Substitutions in a minibinder against a DUF4377 domain-containing protein

Target, a DUF4377 domain-containing protein from Bacteroidales: MKTKLFLSLFALLALTGCLDDDTPEDKVETVNVAISAMTYIDSPGMENYPMEGLWAKVGNDADYQFLHFQEIEGFTFEPGYAYELQVERTTFSNPPADASRYGYKLIDERSKQPVECTRETTHLYVSAETGSYDWGIPQTDDAPCMRIRESENEDWTNVPFNKIIGFTYEKGNAYELSVEKITLDTQPTDDRCQTVQYVLREIISQTR

Starting design, a 71-residue minibinder: MKERLRERILAMKEKLHDKEDRAFFYYFVNQYAPVKGGKIDPDGLTEEQMEKILRKIKDYLKDTKRERRRR

Here is the predicted structure of the unmutated complex.
């Protein structure tokens, strides 16, 4: 009795799909995604500004690629872990020009494995004034960025505005933060791979 | 309500020509959802999130205009 219903529903869906074949449709498929414990800095879209994000290997791709931290709906990245995810990937049939062909939605977090790292609570100073991020690539313009340092005796380091997880930078404010600093025990193979990650614990002071 | 908020965000984007202003615009939007292909696609944004984005952009622009008038 259920076999008859199953075959009938399956046949109906197949026929409906065939009737819609003349019209381009989005494709939906399940893919595995490996998330590195390292993050990556890239310039999203056609705009020149640095963003930290996921370093992800999608499906059977040979190489890792940048994805925004929010790119996989339902997934939250935690520093100090590498992941294996099951993800619903939508391939858009008619994407806007220069837009991603893909949307991602988390189905299952199959594994979340801690990696060797040092974790420490430290102070982090954030400049009221923005900096100039050098991509380290010849003939590539510098980009607006945030400036941070771990002590008042150090030079500022130029970093993406989103370098500190849980923190929203507002230009014109000088901040003193308490952060968790995660330092991965991994050798990066790319200058933009990030082995140091920060998580906001507390805003100690904010001066405009 | 949601469509009106989206239209306001996009209208502000179209008025931004300074490189740093555009970088902060994308920074505020991308905290909640990725900007794809230079376009704002707020499919995952709630009205509350869009209102927060608009407030952040407005406050930024107000402060930046004040600073640019100073010597």
């Amino acid at each position: 009795m259920k076999t008859k219903l199953f075959l009938s529903l399956f046949a109906l869906l197949a026929l409906t799909g065939c009737l819609d074949d003349d019209t381009p449709e989005d494709k939906v498929e399940t893919v595995n995604v490996a998330i590195s414990a390292m993050t990556y800095i890239d310039s999203p879209g056609m705009e020149n500004y640095p963003m930290e994000g996921l370093w992800a290997k999608v499906g059977n791709d040979a190489d890792y690629q940048f994805l925004h931290f929010q790119e996989i709906e339902g997934f939250t990245f935690e520093p100090g872990y590498a992941y294996e995810l099951q993800v619903e990937r939508t391939t858009f049939s008619n994407p806007p020009a220069d837009a991603s062909r893909y949307g991602y939605k988390l189905i299952d977090e199959r594994s979340k494995q801690p990696v060797e790292c040092t974790r420490e609570t430290t102070h982090l100073y954030v400049s009221a004034e923005t900096g100039s991020y050098d991509w380290g690539i010849p003939q590539t313009d510098d980009a607006p960025c945030m400036r941070i340092r771990e002590s008042e005796n150090e030079d500022w380091t130029n970093v993406p505005f989103n370098k500190i997880i849980g923190f929203t930078y507002e230009k014109g404010n000088a901040y003193e933060l308490s952060v968790e600093k995660i330092t991965l025990d991994t050798q990066p193979t790319d200058d933009r791979c990030q082995t140091v990650q920060y998580v906001l614990r507390e805003i100690i002071s904010q001066t405009r | 309500m949601k469509e009106r908020l989206r239209e306001r965000i996009l209208a502000m984007k179209e008025k931004l020509h300074d490189k740093e202003d555009r970088a902060f615009f994308y920074y505020f939007v991308n905290q909640y959802a990725p900007v794809k292909g230079g376009k704002i696609d707020p499919d995952g944004l709630t009205e509350e999130q869009m209102e927060k984005i608009l407030r952040k952009i407005k406050d930024y622009l107000k402060d930046t205009k004040r600073e640019r008038r100073r010597r």

The site consists mostly of target loops. The binder's second helix sets Phe24 and Tyr27 against target Phe161 and Tyr169, flanked by salt bridges from binder Glu20 to target Lys171 and from binder Arg22 to target Glu47. The following loop reaches target His68, Gln70 and Pro96, while the third helix meets target Glu170, Lys171 and Arg208.

All structures and binding outcomes here are computed, not measured. Substitutions are always in the binder, and each trial modifies the running best, initially the starting design.

1. Relative to the starting design, Lys36 to His, Gly44 to Lys and Lys56 to Tyr are predicted to favor complex formation. In the loop, Lys36 only grazes the target, whereas histidine hydrogen-bonds to target Glu71 and rests against Ala99 and Ser100. In the third helix, Tyr56 trades a salt bridge with target Glu170 for packing against that residue and Thr168. Loop position 44 has no steady contact before or after. Binder Asn30 shifts its hydrogen bonding from target Tyr49 to His68 and Gln70, and the binder's Val35 backbone bonds to target His68, though some packing is lost elsewhere. A better-seated loop may explain the gain, but no substitution is isolated. All three are carried forward.

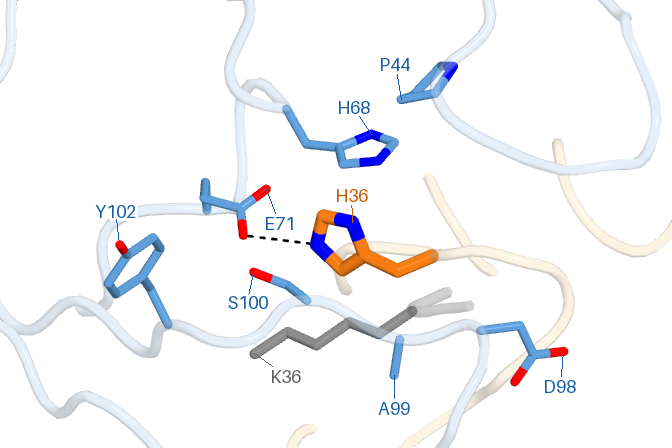
Lys36 to His near target Glu71, Ala99 and Ser100, with the old side chain gray, the new one orange and target residues blue. In every panel, a dashed line is a polar contact in that particular model; only those that persist from model to model count as bonds in the text.

2. The variant with Glu20 to Lys, Tyr32 to Val and Val35 to Lys is predicted to bind far worse. Beforehand, Glu20 pairs with target Lys171 and hydrogen-bonds to Thr130, binder Tyr32 brushes target Gln70, and binder Val35 holds target His68 through its backbone. The variant cannot be placed reliably, so its contacts are unknown. Charge reversal beside target Lys171 is one plausible cause, and the set is dropped.

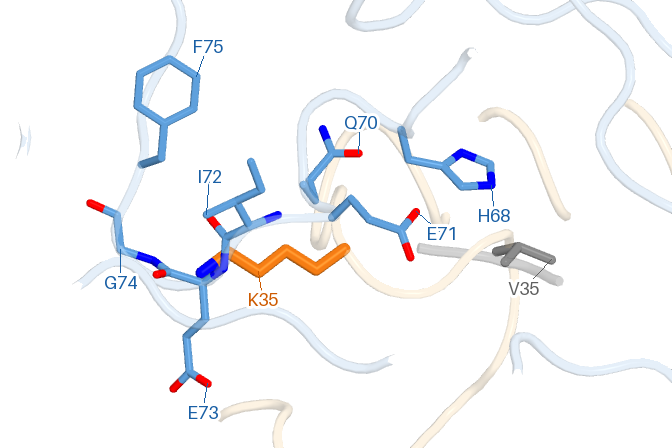
Val35 to Lys, overlaid on the earlier design's pose, near target His68, Gln70 and Glu71.

3. The computed outcome for Arg22 to Lys, Asn30 to Ser and Gly38 to Lys is a wash. Lys22 preserves the salt bridge to target Glu47, which the binder's loop now also reaches through Lys38. The shorter Ser30 still touches target Met51 but loses the hydrogen bonds to His68 and Gln70, while the binder's Gln31 backbone picks up the latter. These changes may offset each other; none is kept.

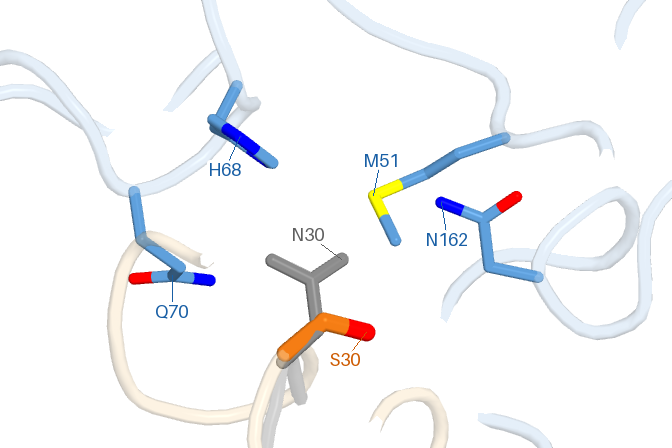
Asn30 to Ser near target Met51, His68 and Gln70.

4. For Ala33 to Thr, Tyr56 to Asn and Asp59 to Ser, the predicted effect on binding is neutral. Loop position 33 stays in marginal contact with target Gln70. Asn56 gives up the ring's packing against target Thr168 and Glu170, while binder Ser59 removes a negative charge near that glutamate. Relief of repulsion could balance the lost packing. The running best stands.

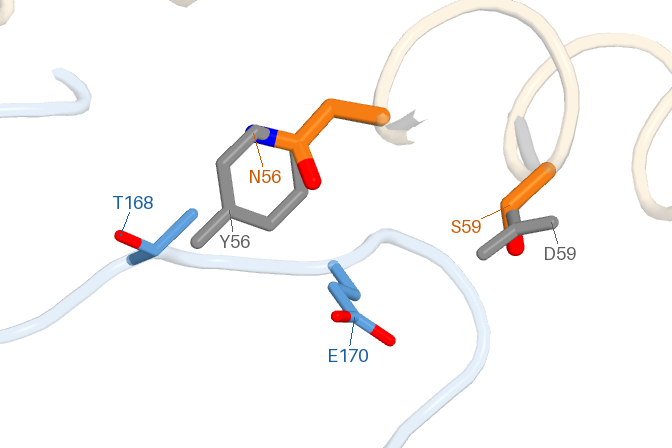
Tyr56 to Asn and Asp59 to Ser beside target Thr168 and Glu170.

5. Lys19 to Leu, Glu20 to Ile and Phe28 to Asn give what is predicted to be a severely impaired binder. In the running best, these second-helix residues engage the target's Asp142 backbone, Lys171 and Thr168, respectively. No dependable pose emerges for the variant. Leucine and isoleucine cannot supply side-chain hydrogen bonds or charge, and asparagine offers less packing surface, so any of the three could contribute. They are discarded.

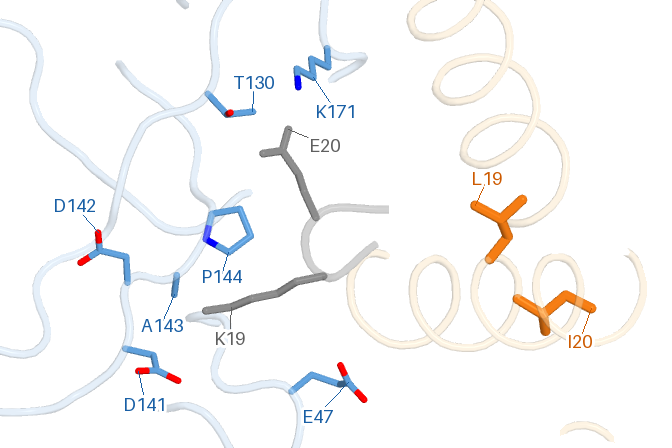
Lys19 to Leu and Glu20 to Ile, overlaid on the earlier design's pose, near target Thr130, Asp142 and Lys171.

6. Compared with the running best, Phe24 to Val, Tyr26 to Phe and Tyr27 to Val are expected to strongly disfavor complex formation. Phe24 spans target Thr130, Phe161, Tyr169 and Lys171, of which valine reaches only Phe161. Binder Val27 touches target Met51 but loses the packing and hydrogen bond with Tyr169, whereas binder Phe26 keeps the tyrosine's partners. The pose shifts, and the salt bridge of binder Glu20 breaks. Valine is probably too small to replace the central rings, and the set is rejected.

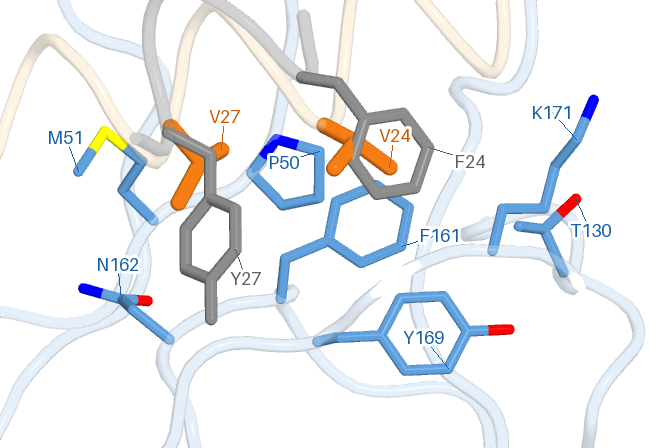
Phe24 to Val and Tyr27 to Val near target Phe161, Asn162 and Tyr169.

7. The variant carrying Met12 to Ile, Ala33 to Thr and Lys39 to Tyr is modelled to bind better. In the loop, Lys39 rests only on target Asp98, while tyrosine covers Pro96, Asp98 and Ala99. Position 12, in the first helix, has no lasting target contact either way, and position 33 still skims target Gln70. An aromatic ring suits proline and alanine surfaces, making binder Tyr39 a plausible contributor, although it is not tested alone. All three substitutions enter the running best.

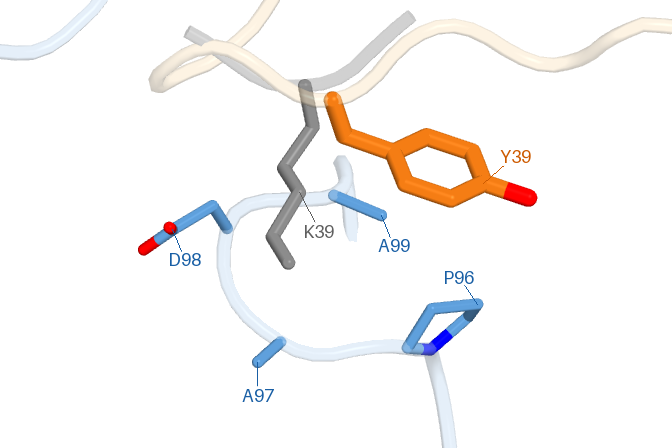
Lys39 to Tyr beside target Pro96, Asp98 and Ala99.

8. The predicted result of Glu20 to Gln, Arg22 to Pro and Tyr26 to Phe is a large loss. The first two remove the charges that pair with target Lys171 and Glu47, and proline is likely to distort the second helix. The third removes only a hydroxyl from a ring lying against target Glu47 and Tyr49. Without a trustworthy pose the new contacts are unknown, and the variant is set aside.

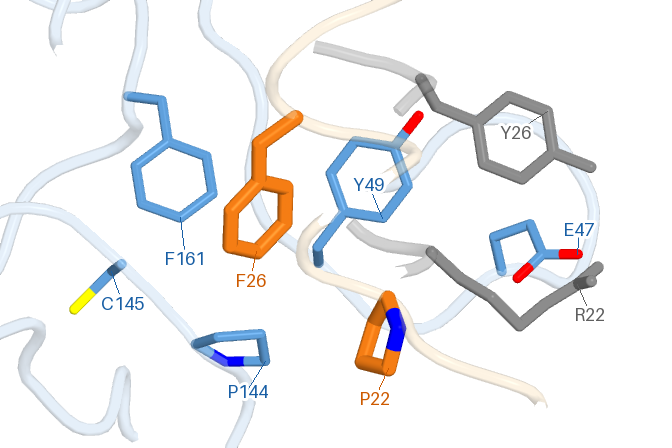
Arg22 to Pro and Tyr26 to Phe, overlaid on the earlier design's pose, near target Glu47 and Tyr49.

9. For His36 to Arg, Gly37 to Lys and Asp63 to Ala, the computed effect is neutral. Arg36 replaces the hydrogen bond to target Glu71 with a salt bridge, and binder Lys37 settles against target Asp98. However, binder Ala63 cannot keep the salt bridge to target Arg208, and binder Asn30 loses its hydrogen bonds. Gains and losses appear to cancel, and nothing is carried forward.

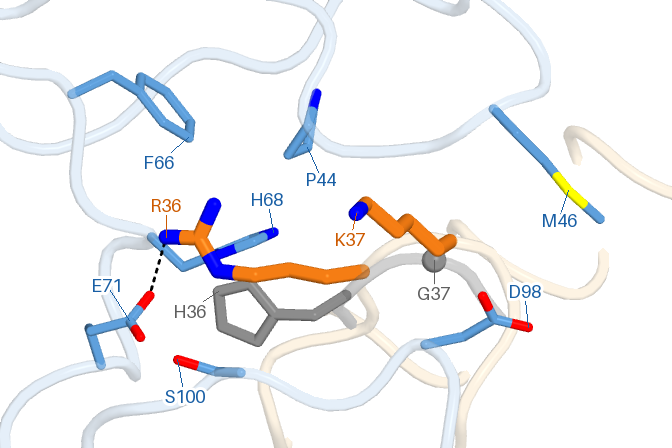
His36 to Arg and Gly37 to Lys near target His68, Glu71 and Asp98.

10. Gly37 to His, Gly38 to Lys and Thr64 to Met yield a binder predicted to be equivalent. The loop glycines hardly reach the target; His37 now lies against target Gly45 and Asp98, while binder Lys38 remains marginal. In the third helix, Met64 adds packing against target Lys171. The contacts do not explain the absence of a gain. The running best is unchanged.

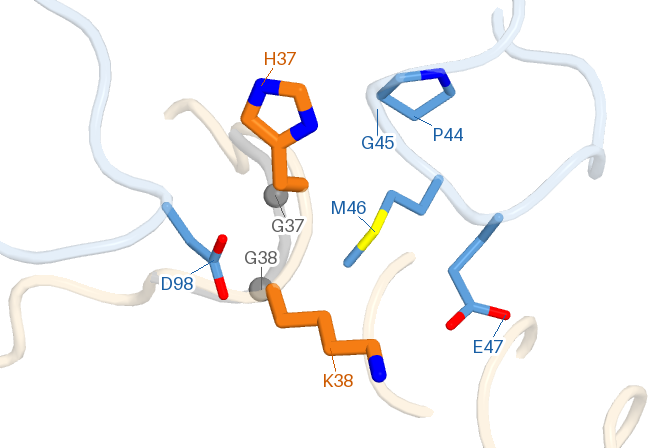
Gly37 to His and Gly38 to Lys near target Gly45, Glu47 and Asp98.

11. Gly37 to His and Gly38 to Lys, now with Asp59 to Lys, are predicted to leave complex formation about the same. His37 again meets target Gly45 and Asp98, and binder Lys38 forms a salt bridge with target Glu47. Position 59 exchanges one like-charged target neighbor, Glu170, for another, Arg208, so repulsion may simply move. The set is not retained.

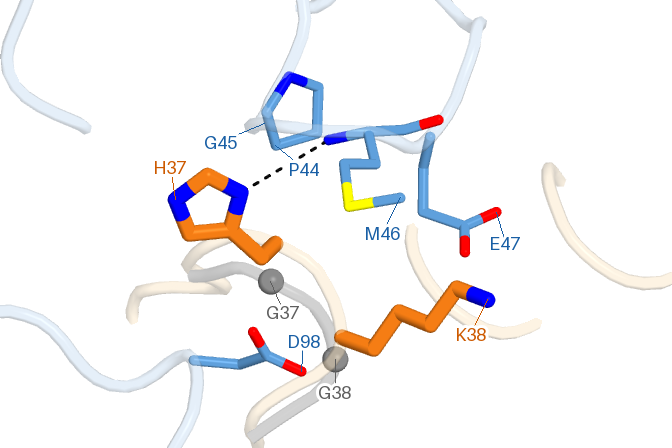
Gly37 to His and Gly38 to Lys with target Pro44 through Glu47 and Asp98.

12. The variant with Phe24 to Asp, Asp59 to Tyr and Tyr60 to Ser is expected to bind far worse. Asp24 keeps contact with target Lys171 but loses Thr130, Phe161 and Tyr169. Binder Ser60 scarcely reaches target Lys171, against which the tyrosine lay. Binder Tyr59 gains a hydrogen bond and packing with target Arg208, evidently without compensating. As in trial 6, losing the ring at position 24 is a likely cause, and the variant is dropped.

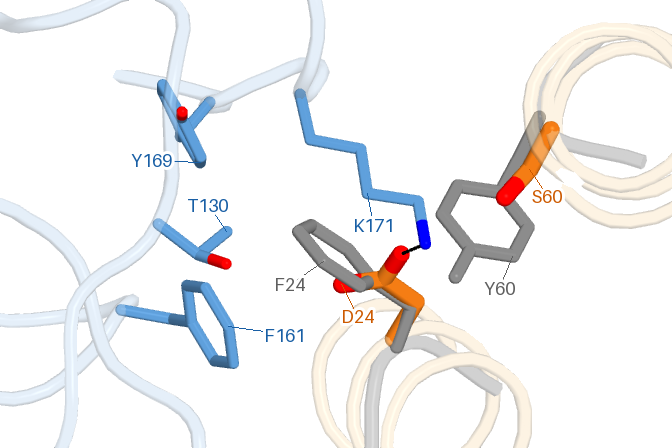
Phe24 to Asp and Tyr60 to Ser near target Phe161, Tyr169 and Lys171.

13. Against the running best, the modelled outcome for Arg22 to Lys, Asn30 to Ser and Asp59 to Lys is a wash. Lys22 again maintains the pairing with target Glu47, and binder Ser30 again forfeits hydrogen bonds to target His68 and Gln70. Binder Lys59 now forms a salt bridge with target Glu170 but also lies near Arg208, which may limit the benefit. None is adopted.

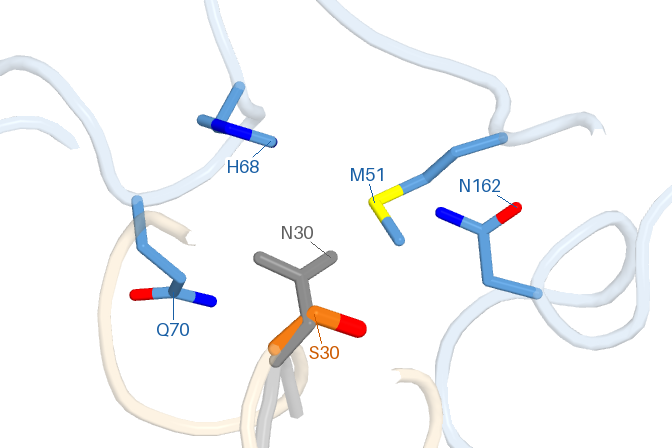
Asn30 to Ser with target Met51, His68, Gln70 and Asn162.

14. For Phe28 to Tyr, Gly37 to His and Gly38 to Lys, the binding prediction is neutral. Tyr28 keeps the ring against target Thr168 and adds a hydrogen bond to the Tyr169 backbone. Binder His37 bonds to the backbone of target Met46, and binder Lys38 pairs with target Glu47. Such polar contacts may only repay the cost of displacing water. The running best stays in place.

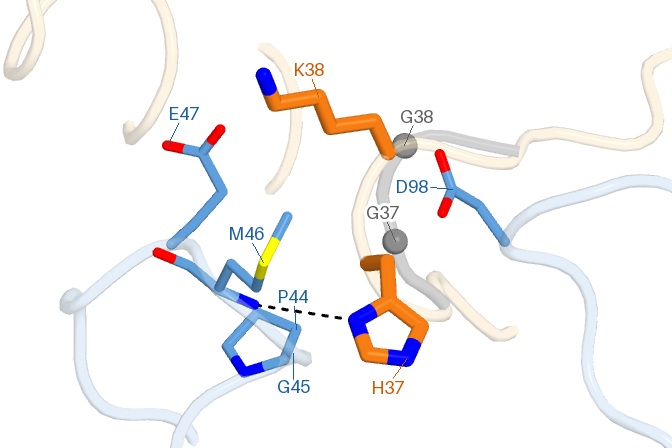
Gly37 to His and Gly38 to Lys beside target Gly45, Met46, Glu47 and Asp98.

15. Lys19 to Phe, Ala23 to Ile and His36 to Ile produce a binder of comparable predicted strength. Phe19 exchanges a hydrogen bond to target Asp142 for broader packing, and binder Ile23 extends beyond target Tyr49 to Glu47, Pro144 and Phe161. Binder Ile36 loses the bond to target Glu71 but meets His68 and forms a backbone hydrogen bond with Gly45. Binder Glu20 loses contact with target Thr130 and packing against Lys171, though its salt bridge persists. The added nonpolar contact seems to balance these losses, and the set is not kept.

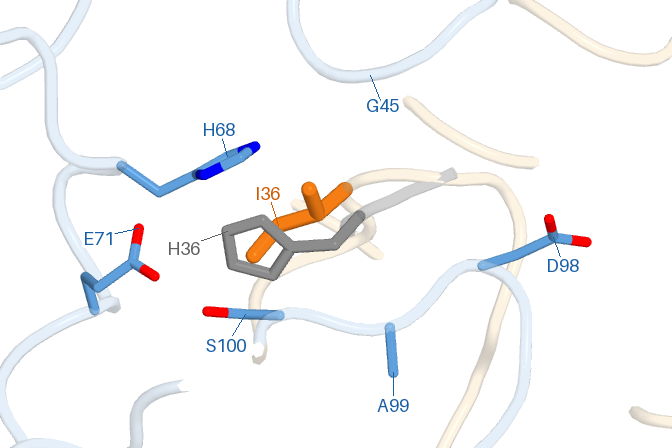
His36 to Ile near target Gly45, His68, Glu71 and Ser100.

The overall best design comes from trial 7 and is predicted to bind far better than the start. It carries Met12 to Ile, Ala33 to Thr, Lys36 to His, Lys39 to Tyr, Gly44 to Lys and Lys56 to Tyr. Its interface is modelled with confidence and includes a salt bridge from binder Lys44 to target Glu73, absent when that lysine first appears.

Final design: MKERLRERILAIKEKLHDKEDRAFFYYFVNQYTPVHGGYIDPDKLTEEQMEKILRYIKDYLKDTKRERRRR

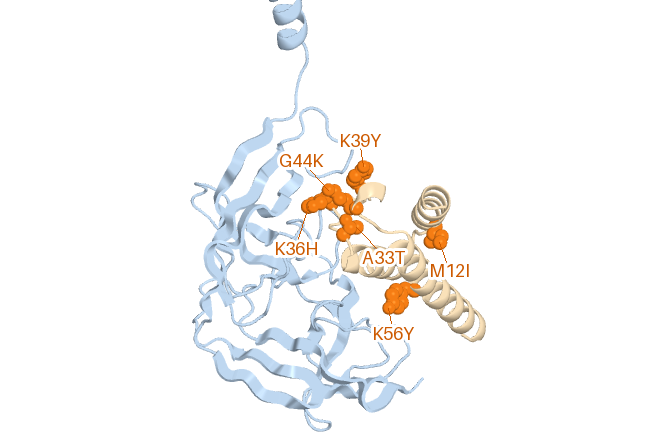
The final complex, with the target pale blue, the binder pale orange and side chains that differ from the start as orange spheres.

The predictions favor a binder anchored by its second helix, with aromatic rings at positions 24 and 27 against target Phe161 and Tyr169, an acid at 20 facing target Lys171, and arginine or lysine at 22 facing target Glu47. Gains accompany rings around this core: histidine at 36 near target Glu71, tyrosine at 39 over target Pro96 to Ala99, and tyrosine at 56 against target Thr168, although 36 and 56 accept alternatives. Extra contacts from positions 37 and 38, or charge reversal at 59, bring no clear predicted benefit. Because substitutions come in groups, these assignments remain inferences. Every large predicted loss includes replacement of binder Glu20 or Phe24, so those are the changes most worth avoiding, along with proline within the second helix.